The target, UPF0102 protein KT71_10337 from Gammaproteobacteria: MVSGDDFEARSAALLKSYGLRILDTQYRCKAGEIDIIACDEHHLLFVEVRARRHRSHGGAAASVNRAKQCRIARCAAYFLNRHPQWCHLPCRFDVIAWEPGCAGQSFEARWIQAAFIT

The starting binder, an antibody Fv: VH: QVQLVQSGAEVKKPGASVKVSCKAFGYTFTSSYIHWVRQAPGQGLEWVGWIHPGSGETNYAQKFQGRVTMTRDTSISTAYMELSRLRSDDTAVYYCARLFPDKKLPAIWGQGTMVTVSS VL: DIQMTQSPSSVSASVGDRVTIACRASESFFYIVNWYQQRPGKAPQLLIYAASNLASGVPSRFSGSGSGTDFTLTINSLQPEDFATYYCQQKLFYPSTFGGGTKLEIK

Predicted complex (target, then binder):
């Protein structure tokens, strides 16, 4: 796995460039962990950052399994119960996937909004 | 004072449409979601959907997809819910609400609008 | 859609009693749960949001607890004005869904 710290920082910068406010990164609770928590006036976003060094597997974005989804959702509920000031926003669970680009070794981001739900 | 004031009761025939209004007072109308919730006589609460008055974005319960339209007029701080192809089981009190408090404002419900669908 | 099951559907109790109402979600996620009180002929009012936070103006005899899929509303020292129907609601996922309600009758 490629270093998550580099891609988390790049993902936060990407979210900011679209006007999102970063509320927390590497949020940990007893139910799980969320890579980035962000918001705008419309949504509270819980973002999973994924990266693959190679393209030989079906892309990083497609593979948040059900168990991981449940842990993220539980951690999101934990966050909202402790920060009820954001309970008025609909929640959304996004993935930002980083894969090598075709033109050399630079990584390209793919932001999949509402990547998993319920 | 934060308040949601709804339009008056409506009597409609099956197949008709109804449009209920919800006027907001005492806060920035565009800053928070308006939810619509209905309650048939003697029954529980049923979520219909929400609208964000700033963007016009909506989200409807699947049961109402294709029959409900939520809109707003920001110049008069008013949200609307229109329900088409009415049937007798659409008879209910329809509420608009801010369902959740935020850092400045409480949760608040409109007074409700009775919509009666009868032949 | 997420189903919210309330129990009991009605309860009869005396002034001064402690009453507990339960709400359970149909799927094994953690939920954000609100509780509403509806007096006869009135619009609902928020009592508890995010499981355990009292809404403004709600007496301290009301409390909420729970996490995950199981939530409770507790009324300590029941008062005559507490005669109402109580609804839970999950918020984390849309469509948001309400429980079927619990009618509290005072003996």
């Amino acid at each position: 796995m490629v270093s998550g710290d580099d891609f988390e920082a790049r993902s936060a910068a990407l979210l900011k460039s679209y006007g999102l406010r970063i509320l927390d990164t590497q949020y940990r609770c007893k139910a799980g962990e969320i890579d980035i928590i962000a918001c705008d006036e419309h949504h509270l976003l819980f973002v999973e950052v994924r990266a693959r060094r190679h393209r030989s597997h079906g892309g990083a974005a497609a593979s948040v399994n059900r168990a991981k989804q449940c842990r993220i959702a539980r951690c999101a509920a934990y966050f909202l119960n402790r920060h009820p000031q954001w309970c008025h926003l609909p929640c959304r669970f996004d993935v930002i996937a980083w894969e090598p680009g075709c033109a050399g070794q630079s990584f390209e981001a793919r932001w999949i909004q509402a990547a998993f739900i319920t | 004072q934060v308040q949601l004031v709804q339009s008056g009761a409506e009597v409609k025939k099956p197949g008709a449409s109804v449009k209920v209004s919800c006027k907001a007072f005492g806060y920035t109308f565009t800053s928070s979601y308006i939810h619509w919730v209905r309650q048939a006589p003697g029954q529980g609460l049923e979520w219909v959907g929400w609208i964000h008055p700033g963007s016009g974005e909506t989200n409807y319960a699947q049961k109402f997809q294709g029959r409900v339209t939520m809109t707003r007029d920001t110049s008069i701080s008013t949200a609307y819910m229109e329900l088409s192809r009415l049937r007798s089981d659409d008879t209910a009190v329809y509420y608009c609400a801010r369902l959740f408090p935020d850092k400045k404002l409480p949760a608040i419900w409109g007074q409700g609008t009775m919509v009666t669908v009868s032949s | 859609d997420i189903q919210m099951t309330q129990s009991p559907s009605s309860v009869s109790a005396s002034v001064g009693d402690r009453v507990t109402i339960a709400c359970r979600a149909s799927e094994s996620f953690f939920y954000i749960v609100n509780w509403y009180q509806q007096r006869p002929g009135k619009a609902p009012q928020l009592l508890i949001y995010a499981a355990s936070n009292l809404a403004s103006g709600v007496p301290s005899r009301f409390s909420g607890s729970g996490s995950g899929t199981d939530f409770t509303l507790t009324i300590n020292s029941l008062q005559p004005e507490d005669f109402a129907t109580y609804y839970c609601q999950q918020k984390l996922f849309y469509p948001s869904t309400f429980g079927g309600g619990t009618k509290l009758e005072i003996k």

The light chain lies along a helical surface of the target, from C70 to C87, and also reaches C91 and I117. The heavy chain mainly meets the loops bearing E41, H42, H88 and P90. Binder residues are labelled by chain, all others are the target's, and numbering is sequential along each chain. All structures and outcomes are computed predictions, not measurements. Each variant is compared with its parent, the best design up to that point.

## Heavy-chain D102G

The model says heavy-chain D102G weakens the interface. In the parent, this CDR-H3 aspartate rests against H88; with glycine, the complex has no reliable predicted arrangement. Glycine removes the side chain and loosens the backbone, and either could be costly. The aspartate stays.

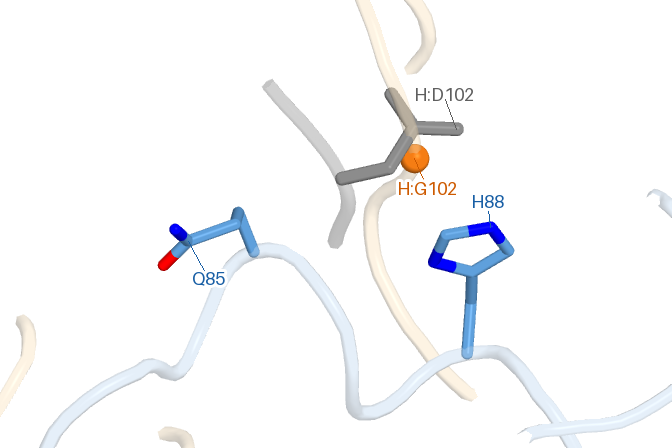
Heavy-chain D102G beside Q85 and H88, with the old side chain gray, the new residue orange and target residues blue. Dashes in these pictures mark polar contacts in a single prediction; the discussion ignores those that don't recur across predictions.

## Light-chain Y49F

The predicted outcome of light-chain Y49F is no real change in binding. Both rings lie against P84 from this framework position, which suggests that the tyrosine hydroxyl adds little. The parent is kept.

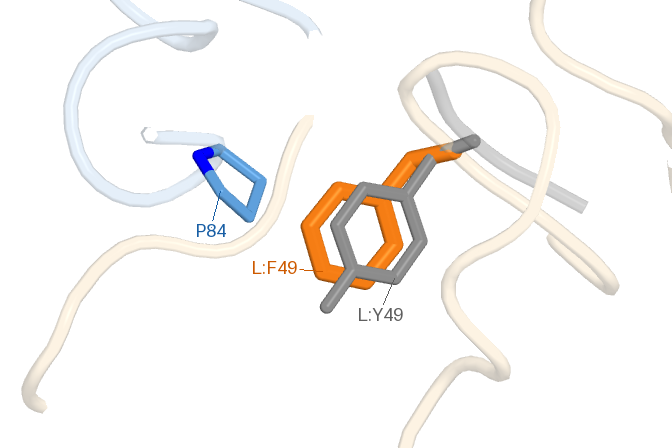
Light-chain Y49F beside target P84.

## Heavy-chain K103E with light-chain S96Y

It would seem that heavy-chain K103E and light-chain S96Y together leave predicted affinity higher. Neither original residue has a consistent target contact. The new CDR-H3 glutamate grazes Q85, the CDR-L3 tyrosine brushes P90, and the backbone of light-chain Y31 gains a hydrogen bond to N81. A carboxylate suits an amide neighbour and an aromatic ring suits proline, but neither replacement can be credited alone. Both are carried forward.

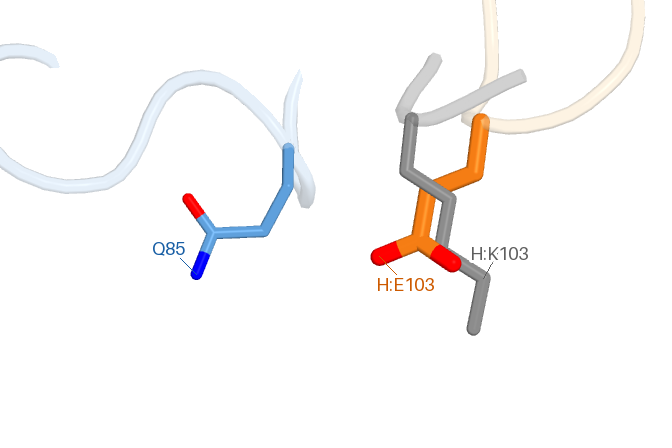
Heavy-chain K103E beside target Q85.

## Heavy-chain Y33A with light-chain Y31W

Our model suggests that heavy-chain Y33A with light-chain Y31W severely hinders recognition. The CDR-H1 tyrosine normally lies against H42 and P90 and hydrogen-bonds to the H42 backbone, while the CDR-L1 tyrosine bonds to N81 through its own backbone. The variant cannot be placed with confidence. Losing the heavy-chain ring is a plausible cause, though the bulkier tryptophan may also interfere. Neither replacement is kept.

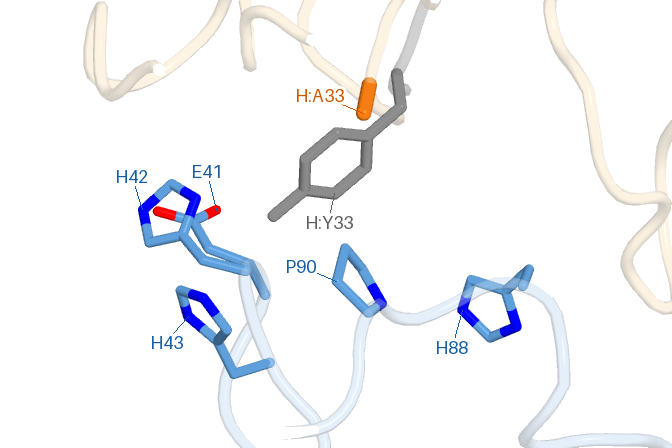
Heavy-chain Y33A among target E41, H42, H43, H88 and P90.

## Light-chain Y49R

With light-chain Y49R, binding drops, per the model. Arginine makes a hydrogen bond to the P84 backbone in place of the tyrosine's packing against that proline. The bond apparently does not repay the loss of a flat aromatic face, and tyrosine remains.

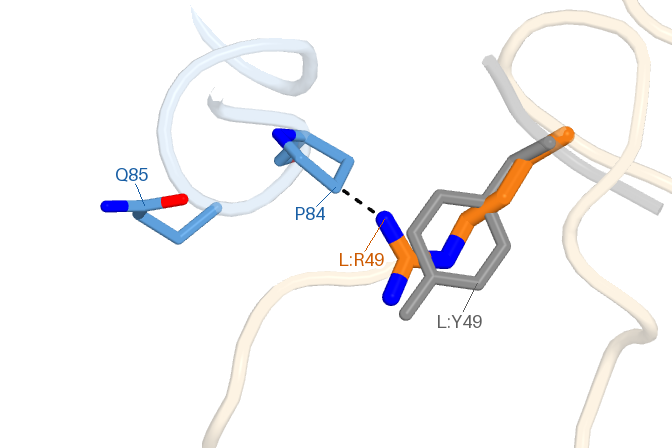
Light-chain Y49R beside target P84 and Q85.

## Light-chain L92D

If the binder undergoes light-chain L92D, the complex is expected to form far less readily. This CDR-L3 leucine only skims A73 and A77, yet aspartate leaves no dependable binding geometry. Alanine side chains cannot replace the water around a carboxylate, so the added charge may matter more than the lost contact. The parent stands.

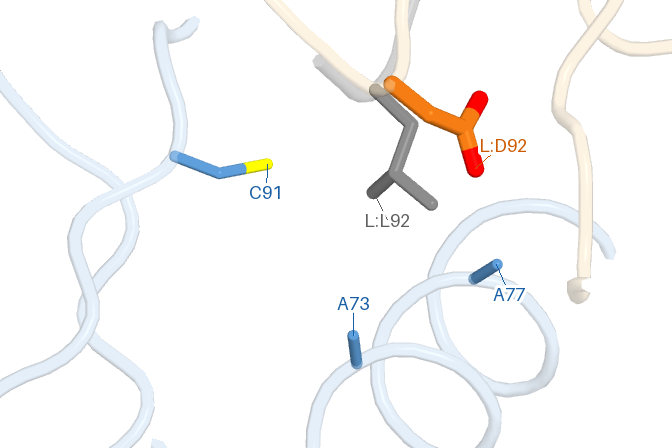
Light-chain L92D laid onto the parent's pose, near target A73, A77 and C91.

## Light-chain Y49E

The model says light-chain Y49E greatly weakens the interface. The ring against P84 is gone, and the binder's placement becomes uncertain. With phenylalanine tolerated and both charges disfavored, this position seems to need an aromatic surface. Arginine may fare less badly because it can donate a hydrogen bond to the target backbone. Tyrosine is retained.

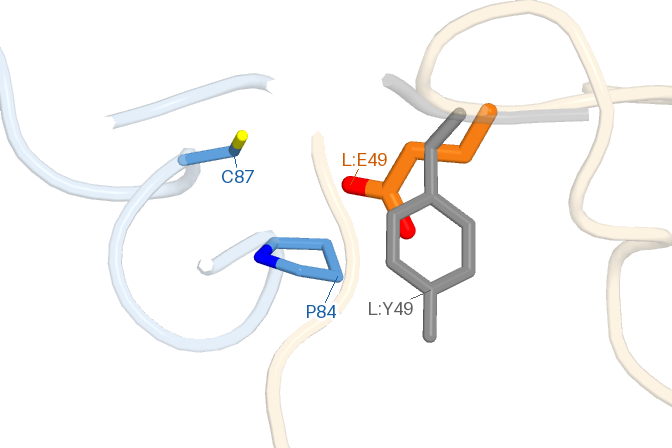
Light-chain Y49E beside target P84 and C87.

## Light-chain I32E

The computed outcome of light-chain I32E is a large loss of binding. The CDR-L1 isoleucine nestles against A77 and L80, whereas the glutamate variant has no convincing fit. Pressing a charge onto this nonpolar helical patch is probably expensive, and the replacement is dropped.

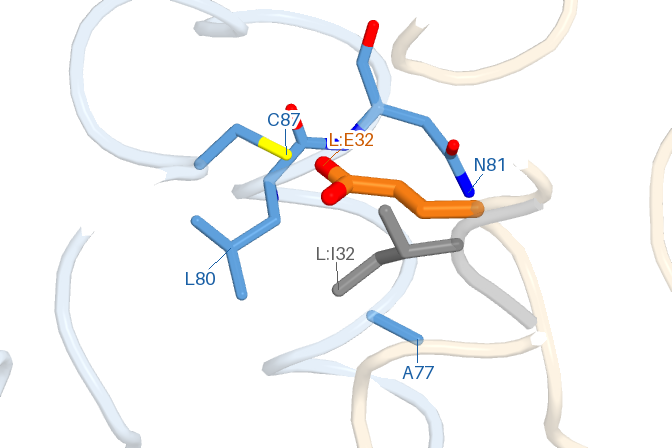
Light-chain I32E laid onto the parent's pose, near target A77, L80, N81 and C87.

## Heavy-chain H52A

It would seem that heavy-chain H52A leaves predicted affinity much lower. In the parent, this CDR-H2 histidine both presses against H42 and hydrogen-bonds to it. Alanine lacks the reach and the polar atoms, which likely explains why no reliable complex emerges. The histidine stays.

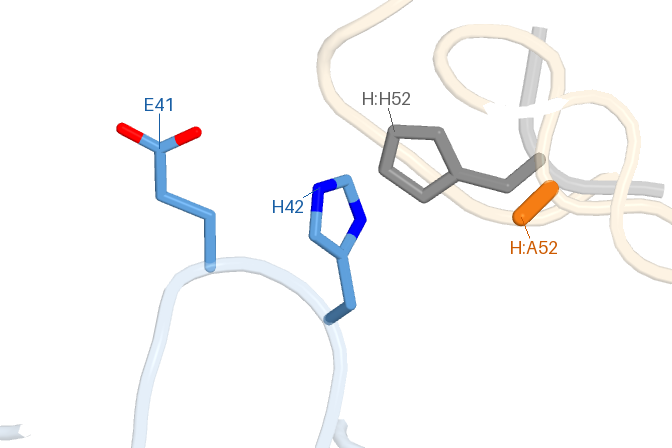
Heavy-chain H52A beside target E41 and H42.

## Light-chain I32R with A50T

Our model suggests that light-chain I32R with light-chain A50T strongly hinders recognition. The parent's isoleucine meets A77 and L80, and its CDR-L2 alanine meets P84; the variant has no trustworthy placement. Arginine may bring too much length and charge, and branched threonine may crowd the proline, but their effects cannot be separated. Both are discarded.

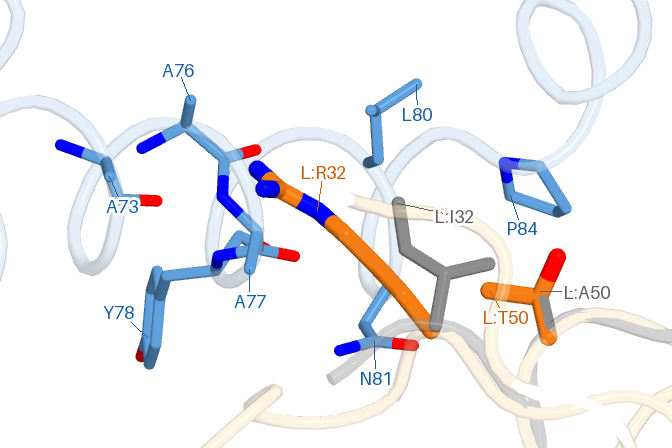
Light-chain I32R and A50T laid onto the parent's pose, near target residues including A77, L80, N81 and P84.

## Light-chain N53D

With light-chain N53D, modelled binding drops sharply. The CDR-L2 asparagine sits against P84, while aspartate leaves the docking uncertain. The two are nearly the same size, so the likely cause is the negative charge or the loss of a hydrogen-bond donor. The parent is unchanged.

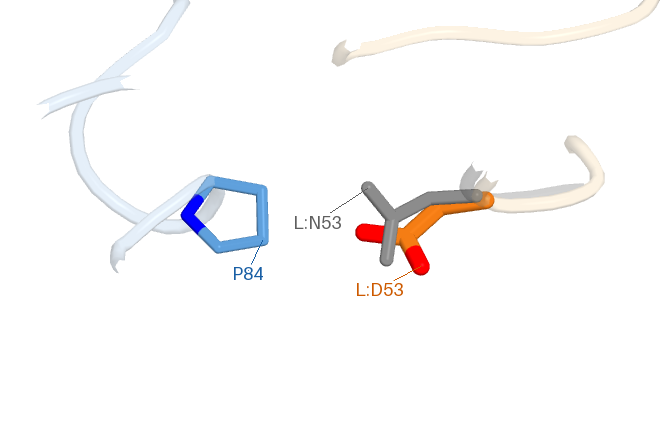
Light-chain N53D laid onto the parent's pose, near target P84.

## Light-chain F93R

If the binder undergoes light-chain F93R, the complex is predicted to form more readily. The CDR-L3 phenylalanine makes only glancing contact with A73 and T118. Arginine lies close to R66, a pairing of like charges that does not explain the gain.

Elsewhere, light-chain F29 gains packing against R66 and Q69, and light-chain F30 against C70, while light-chain Y31 loses its backbone bond to N81. The benefit may therefore come from a reseating of CDR-L1. This variant becomes the parent.

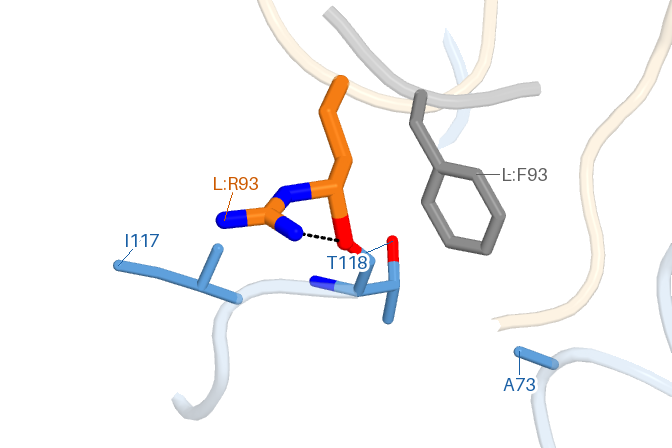
Light-chain F93R beside target A73, I117 and T118.

## Light-chain F29V

The model says light-chain F29V weakens the interface severely. The parent's CDR-L1 ring spans R66, Q69, C70 and A73, and without it no secure fit is found. Valine is also hydrophobic but is probably too short to cover this stretch of helix. Phenylalanine is kept.

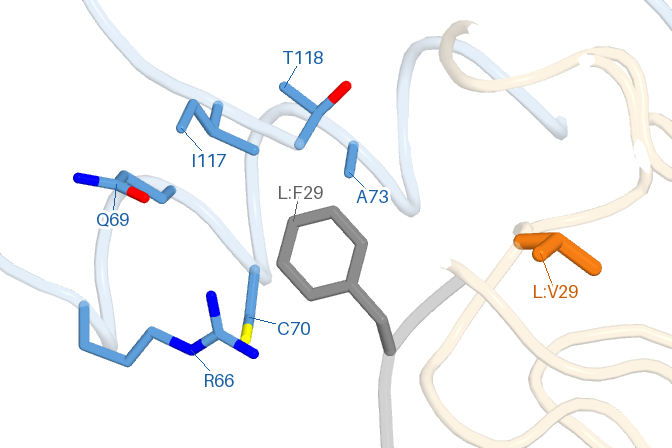
Light-chain F29V laid onto the parent's pose, near target R66, Q69, C70, A73, I117 and T118.

## Light-chain N53H

The predicted outcome of light-chain N53H is a gain in binding. Like the parent's asparagine, histidine hydrogen-bonds to the N81 backbone and lies against P84. Both can donate a hydrogen bond, unlike aspartate, and a ring may fit the proline better. The gain could also be indirect: light-chain I32 trades contact with A77 for N81, and light-chain L92 picks up C91. The replacement is carried forward.

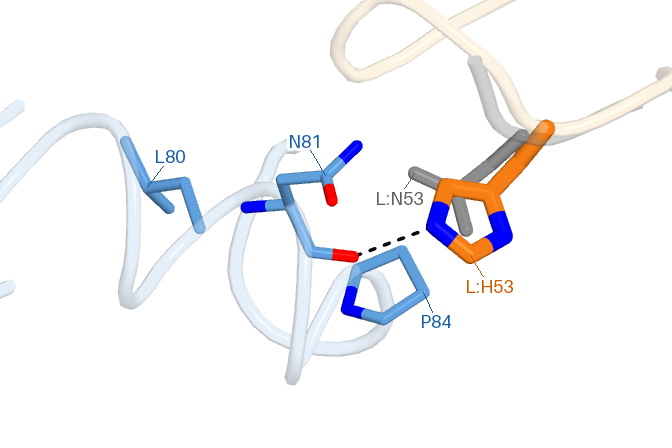
Light-chain N53H beside target L80, N81 and P84.

## The design and the site

The highest-ranked design carries heavy-chain K103E and light-chain N53H, F93R and S96Y: VH: QVQLVQSGAEVKKPGASVKVSCKAFGYTFTSSYIHWVRQAPGQGLEWVGWIHPGSGETNYAQKFQGRVTMTRDTSISTAYMELSRLRSDDTAVYYCARLFPDEKLPAIWGQGTMVTVSS VL: DIQMTQSPSSVSASVGDRVTIACRASESFFYIVNWYQQRPGKAPQLLIYAASHLASGVPSRFSGSGSGTDFTLTINSLQPEDFATYYCQQKLRYPYTFGGGTKLEIK

Its predicted binding is far better than that of the start, with moderate confidence in the modelled interface.

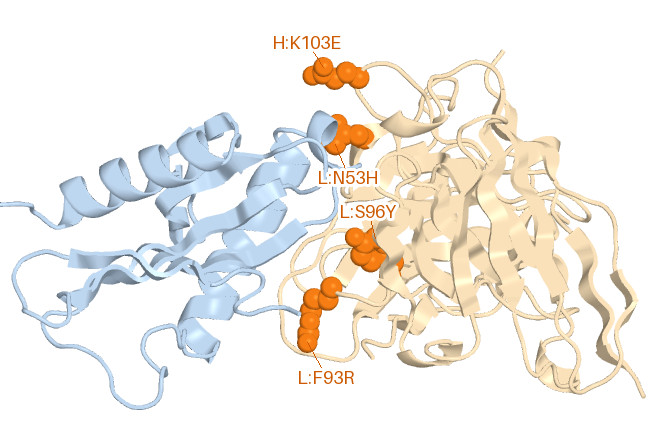
The whole complex, with the target pale blue, the binder pale orange and side chains that differ from the start as orange spheres.

Along the target's helical surface, the predictions favor a large aromatic at light-chain 29 and aliphatic side chains at light-chain 32 and 92. Around P84, they favor tyrosine or phenylalanine at light-chain 49 and a hydrogen-bond donor, preferably histidine, at light-chain 53. At the target's loops, they favor heavy-chain H52 against H42 and heavy-chain D102 against H88.

Heavy-chain Y33, heavy-chain E103 and light-chain Y96 also appear useful, though each is tested only in a paired replacement. Arginine is preferred to phenylalanine at light-chain 93, possibly for indirect reasons. The predictions argue against shrinking the side chains that cover the target, against charge at light-chain 32 or 49, and against aspartate at light-chain 53 or 92.